Scientist: The target is a SnoaL-like domain-containing protein from Alphaproteobacteria.

Target sequence: MTRPDPTQAAAEAARIVDAFLEASMRPDPVAAAAFMTPDVRIVFTGGRVFGHPGEATAFNAKRYRWVKKRILRNDVVPGPDETIVYNLGTLYGEWPDGTPFEGNRYIDRFVVRDGLIVSHEVWNDSAERILDPGLGA

Starting minibinder sequence: SEDEAKMEVIKIVFRHVLDKRRKRRELRRLLRKLLKEGVSDEEIAKAAAKFLEKHGVTFGVLRRLLEFGVTFEDLEEALEELEEEDDLEDDDD

All structures and binding outcomes here are computed predictions, not laboratory measurements.

Is the V13I design predicted to be the better binder?

Colleague: No, it is predicted to be worse. Val13, in the binder's first helix, rests against the target's Phe35, and with isoleucine no reliable bound arrangement emerges. Perhaps there is no room for the extra carbon. The starting design remains our baseline.

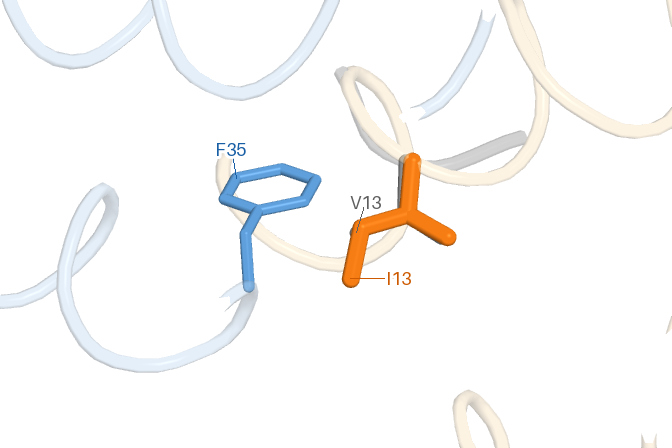
V13I beside target Phe35, with the old side chain in gray, the new one in orange and target residues in blue. Throughout, dashed lines are the polar contacts of just the one model drawn; only those that persist from model to model count as bonds in the text.

Scientist: Does R64L disrupt the binder's association with the target?

Colleague: Yes, the modelled association is disrupted. From the binder's fourth helix, Arg64 hydrogen-bonds to the target backbone at Ala33 and Met36 and lies against Ala34, Pro38 and Leu116. Leucine's side chain cannot form hydrogen bonds and reaches less far, which may be why this design has no convincing placement.

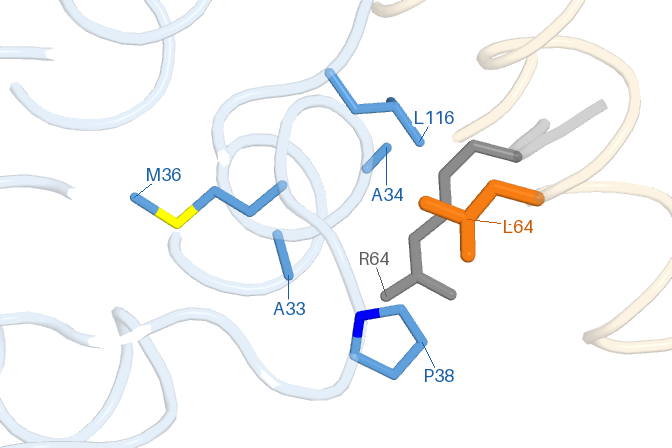
R64L with target Ala33, Ala34, Met36, Pro38 and Leu116.

Scientist: I'm curious whether V61F leaves the target bound more firmly than the baseline does.

Colleague: No, less firmly, by prediction. Val61, also in the binder's fourth helix, only grazes the target's Ile16, Gly115 and Leu116. That might look like space to fill, but phenylalanine leaves the docking uncertain, so the ring may not fit.

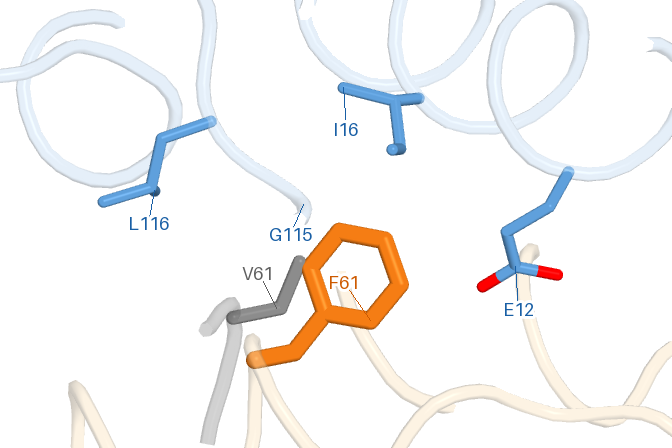
V61F with target Glu12, Ile16, Gly115 and Leu116.

Scientist: Is H16A bad news for binding?

Colleague: Yes, on this baseline the prediction is bad news. His16, in the binder's first helix, contacts the target's Asp18 and Ala19 and hydrogen-bonds to its Glu22. Alanine cannot supply that bond, a plausible reason why the design finds no dependable position.

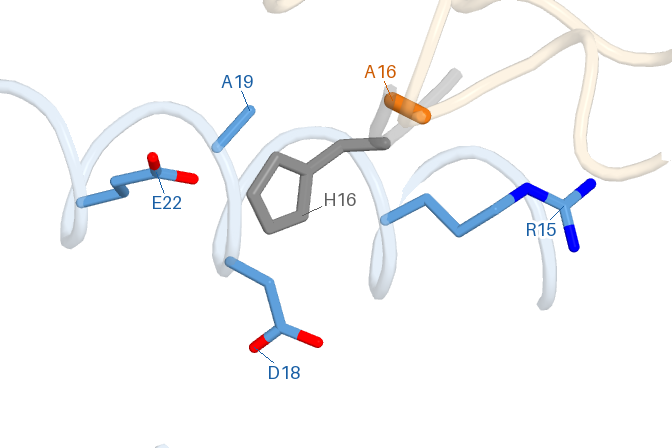
H16A overlaid on the earlier design's pose, with target Arg15, Asp18, Ala19 and Glu22.

Scientist: Comment on whether I12M favours or disfavours binding.

Colleague: It favours predicted binding. In the binder's first helix, Ile12 lies against the target's Ala19, Glu22 and Arg26, whereas methionine meets Glu22, Ala23 and Phe35. Binder His16 gains a backbone hydrogen bond to target Arg15, although the salt bridges from binder Glu8 to target Arg26 and from binder Arg15 to target Glu22 disappear. The longer, flexible chain reaching Phe35 may outweigh those losses. I12M joins the baseline.

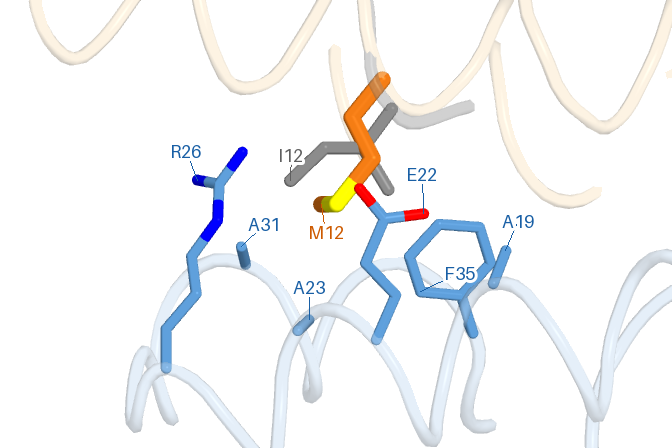
I12M with target Ala19, Glu22, Ala23, Arg26 and Phe35.

Scientist: Give a verdict on V61L: tighter, looser, or the same binding?

Colleague: Much looser, as modelled. Binder Val61 now sits against target Phe35, and with leucine the complex cannot be placed with confidence. Since phenylalanine also did poorly, this site seems to prefer a compact side chain.

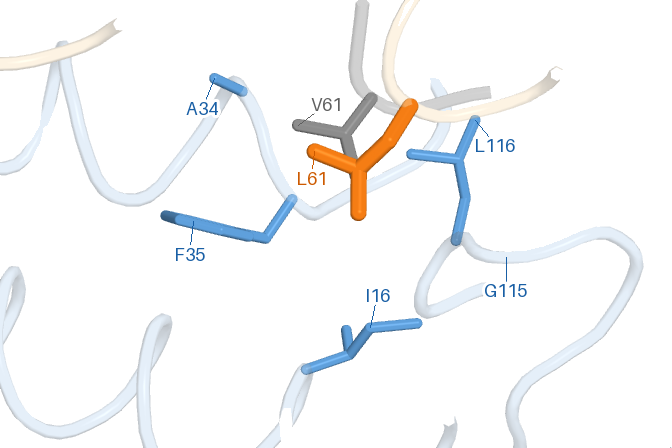
V61L with target Ile16, Ala34, Phe35, Gly115 and Leu116.

Scientist: Is V13A predicted to make a better binder?

Colleague: No, a far worse one is predicted. Alanine trims away the methyl groups with which binder Val13 can reach target Phe35, and no clear binding mode remains. Taken with the isoleucine result, this suggests a close size match for valine.

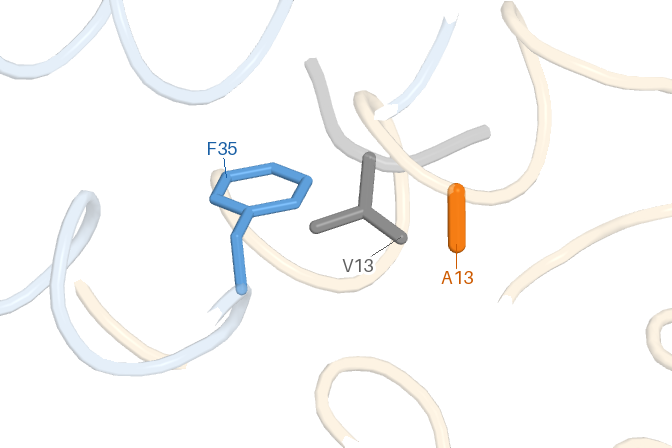
V13A overlaid on the earlier design's pose, with target Phe35.

Scientist: Does T58S disrupt the association?

Colleague: No, the computed association is promoted. In this binder loop, serine keeps threonine's backbone and side-chain hydrogen bonds to target Glu12 and still touches Asp114. It gives up packing against Glu12 and hydrogen bonding to the target backbone at Asp114 and Gly115, so the contacts don't explain the gain. T58S is carried forward.

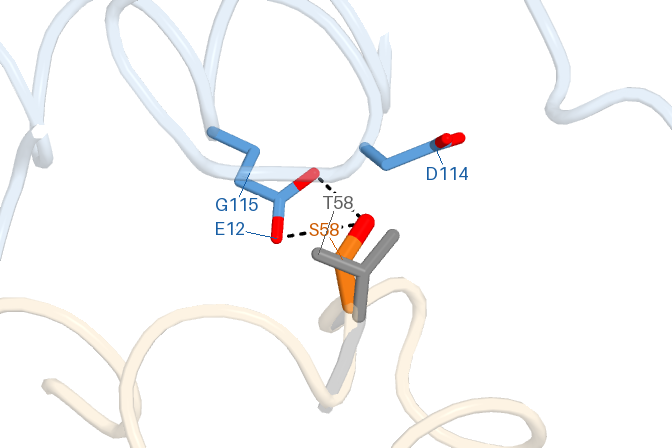
T58S with target Glu12, Asp114 and Gly115.

Scientist: I wonder whether M12A holds the target more firmly than the baseline does.

Colleague: No, it is expected to hold far less firmly. Binder Met12 spans the target's Glu22, Ala23 and Phe35, while the alanine design has no trustworthy docked position. A lone methyl group probably leaves that surface uncovered.

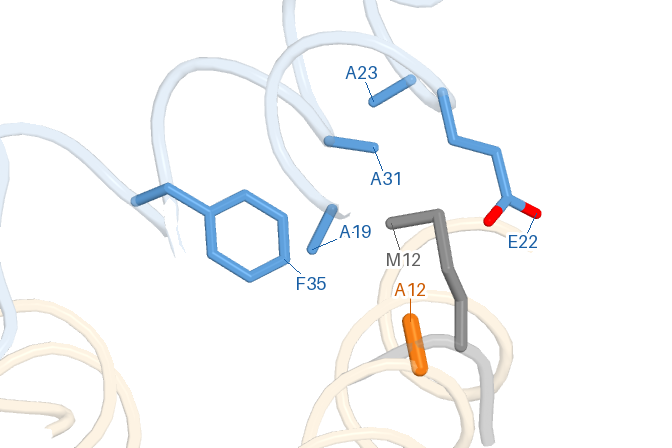
M12A overlaid on the earlier design's pose, with target Glu22, Ala23 and Phe35.

Scientist: Would F68I be bad news for the binder?

Colleague: Yes, it's bad news for predicted binding. Phe68, in the binder's fourth helix, covers the target's Ala33 and Ala34, but isoleucine makes no lasting contact. Binder Met12 picks up target Arg26, yet binder Asp19 stops packing against target Arg15, and binder Arg64 loses its bond to the Ala33 backbone. A broad ring probably suits those small alanines better.

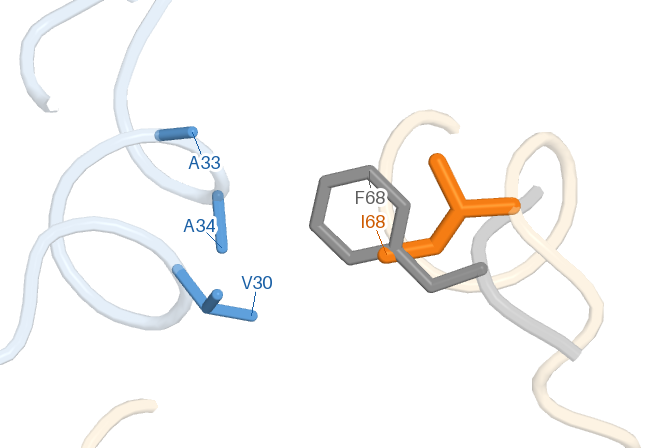
F68I with target Val30, Ala33 and Ala34.

Scientist: Does V70Y favour or disfavour binding?

Colleague: It favours binding in the model. Val70, in a binder loop, has no consistent contact with the target, while tyrosine just brushes the target's Val30. Elsewhere, packing is lost between binder Asp19 and target Arg15 and between binder Val61 and target Phe35, and binder Arg15 comes near the like-charged target Arg26. So light a new touch hardly accounts for the improvement. V70Y enters the baseline.

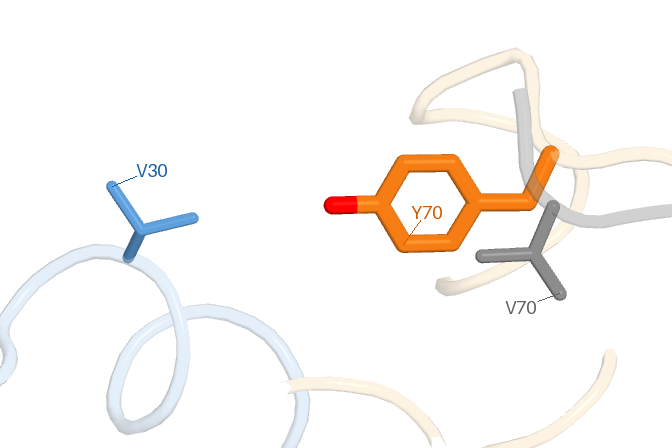
V70Y with target Val30.

Scientist: What is the verdict on H16A in this baseline: tighter, looser, or the same?

Colleague: Tighter, the prediction says. Binder His16 gives up its packing against target Ala19 and its hydrogen bond to Glu22, and alanine only skims the target's Arg15, Ala19 and Phe35. However, binder Gly60 gains a backbone hydrogen bond to target Asp114, binder Val61 shifts from target Leu116 to Gly115, and binder Arg15 no longer crowds target Arg26.

The smaller residue may let the binder settle differently. The same mutation hurt before I12M/T58S/V70Y were present, so its effect depends on the surrounding sequence. This time H16A is kept.

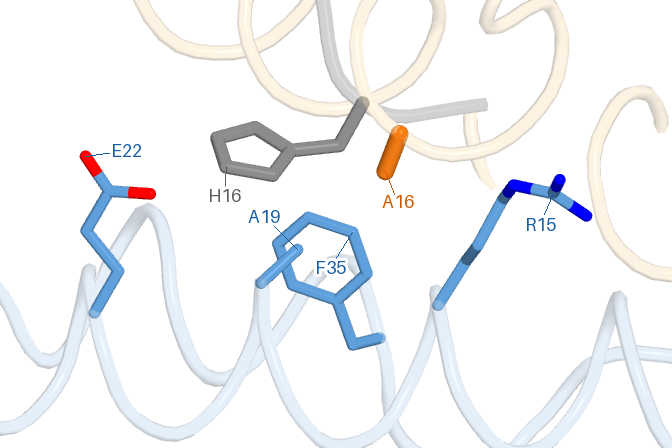
H16A with target Arg15, Ala19, Glu22 and Phe35.

Scientist: Is the E53Y design predicted to bind better?

Colleague: No, it is predicted to be far worse. Glu53, in the binder's third helix, leans on the target's Met1, and with tyrosine the bound arrangement becomes doubtful. Either the added bulk or the lost charge could matter, but that contact alone doesn't explain so large a drop.

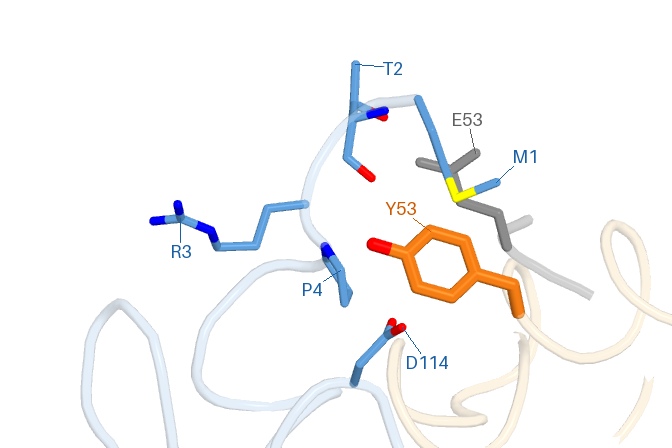
E53Y overlaid on the earlier design's pose, with target Met1, Thr2, Arg3, Pro4 and Asp114.

Scientist: Does M12F disrupt association with the target?

Colleague: No, predicted association is essentially unaffected. Phenylalanine keeps methionine's contacts with the target's Ala23, Arg26 and Phe35 and adds Ala19 and Glu22. Binder Ala16 settles against target Phe35, and binder Val61 moves from target Gly115 back to Leu116. Meanwhile, target Asp114 loses a hydrogen bond from binder Gly60 and its salt bridge with binder Arg63. The gains and losses may cancel, and Met12 stays.

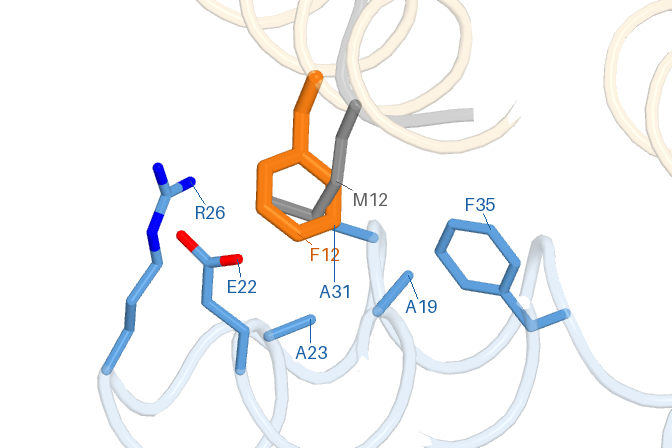
M12F with target Ala19, Glu22, Ala23, Arg26 and Phe35.

Scientist: Does R64N leave the target more firmly bound than the baseline does?

Colleague: No, much less firmly, as computed. Asparagine still hydrogen-bonds to the target backbone, at Ala34 and Met36, and touches Leu116, but lacks arginine's packing against Ala34 and Pro38. Binder Val61 trades target Gly115 for Leu116, and target Asp114 again loses those links to binder Gly60 and Arg63. Asparagine appears too short to do arginine's whole job.

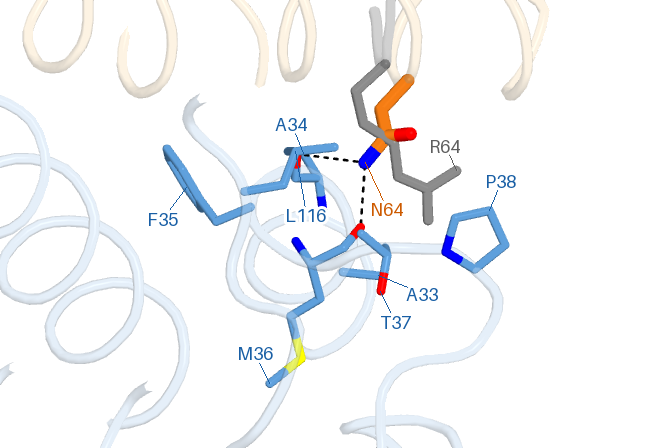
R64N with target Ala33, Ala34, Met36, Pro38 and Leu116.

Scientist: Is D19P bad news for binding?

Colleague: No, it is predicted to be neither good nor bad. Asp19, in a binder loop, lies against target Arg15 and forms a salt bridge with it. Proline retains only the packing, which suggests that the charge pair is dispensable. The baseline keeps Asp19.

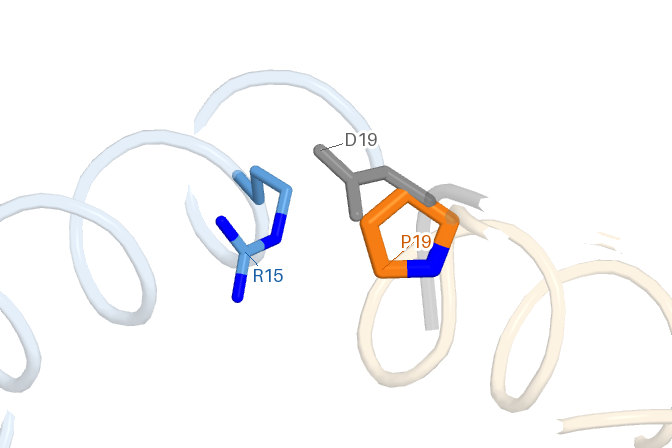
D19P with target Arg15.

Scientist: Tell me whether R64M favours or disfavours binding.

Colleague: It strongly disfavours modelled binding. Methionine is long and flexible, but cannot replace the hydrogen bonds that binder Arg64 donates to the target backbone at Ala33 and Met36. No well-defined complex results, so length alone seems insufficient.

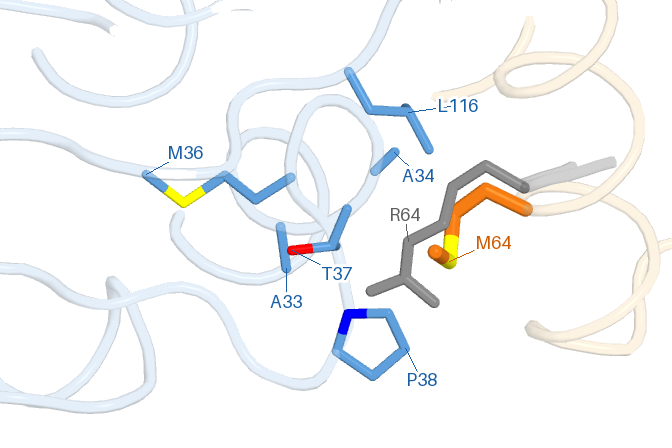
R64M with target Ala33, Ala34, Met36, Pro38 and Leu116.

Scientist: And R64Q: tighter, looser, or the same?

Colleague: Far looser, by prediction. Glutamine bonds to the target backbone at Ala33, Ala34 and Met36 and touches Leu116. Binder His55 and Gly56 even gain backbone hydrogen bonds to target Gln8, and binder Val61 meets target Leu116. As with asparagine, though, the packing against target Ala34 and Pro38 is gone. The site probably needs arginine's combination of reach, packing and hydrogen bonding, and perhaps its charge.

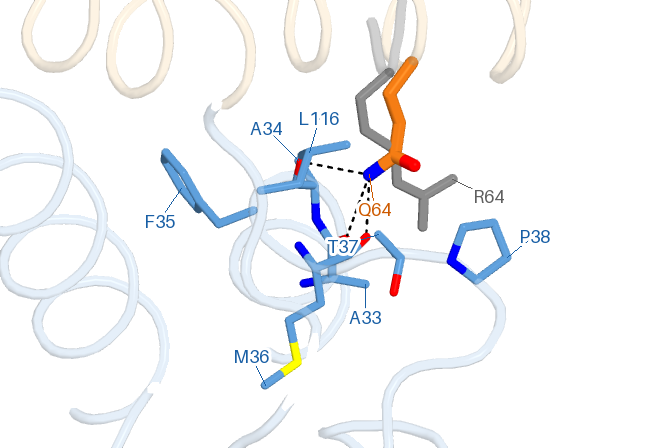
R64Q with target Ala33, Ala34, Met36, Pro38 and Leu116.

Scientist: Is the V9F design predicted to be the better binder?

Colleague: No, its predicted binding is much worse. Val9, in the binder's first helix, rests on target Ala31, and phenylalanine reaches Ala34 as well. Binder Val61 gains target Phe35 and Leu116, and binder His55 gains a backbone hydrogen bond to target Gln8. But binder Met12 loses target Ala23 and Arg26, and binder Gly60 loses a bond to target Asp114. The ring may wedge the helix out of position.

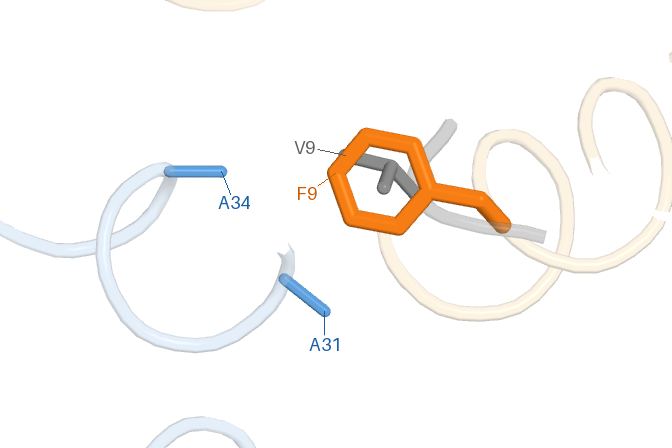
V9F with target Ala31 and Ala34.

Scientist: Which design is best overall?

Colleague: The one carrying I12M/H16A/T58S/V70Y. It is predicted to bind far better than the starting design, and its interface is modelled with confidence.

Final sequence: SEDEAKMEVIKMVFRAVLDKRRKRRELRRLLRKLLKEGVSDEEIAKAAAKFLEKHGVSFGVLRRLLEFGYTFEDLEEALEELEEEDDLEDDDD

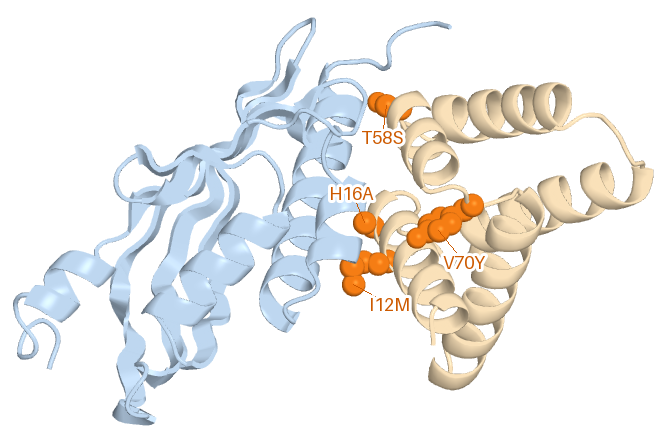
The whole final complex, with the target in pale blue, the binder in pale orange and the side chains that differ from the start as orange spheres.

Scientist: What does this target want from a binder?

Colleague: The predictions favour closely fitted hydrophobic side chains along the binder's first helix. That means valine at position 9 against target Ala31, valine at 13 against target Phe35, and methionine or phenylalanine at 12, reaching the target's Ala23, Arg26 and Phe35. In the binder's fourth helix, they favour a compact Val61, the Phe68 ring over target Ala33 and Ala34, and especially Arg64, which bonds to the target backbone while lying along Ala34, Pro38 and Leu116.

The target's acidic residues take polar partners, with binder Ser58 at Glu12, and binder Arg63 and the Gly60 backbone at Asp114. Tyrosine is favoured at binder position 70, for unclear reasons, and alanine at 16 only in the design that already carries the other kept mutations. Binder position 19 tolerates proline.

On the binder, the predictions argue against enlarging Val9, Val13 or Val61, cutting positions 12 or 13 down to alanine, putting isoleucine at 68 or tyrosine at 53, and replacing Arg64 with either a plain hydrophobic side chain or a shorter amide.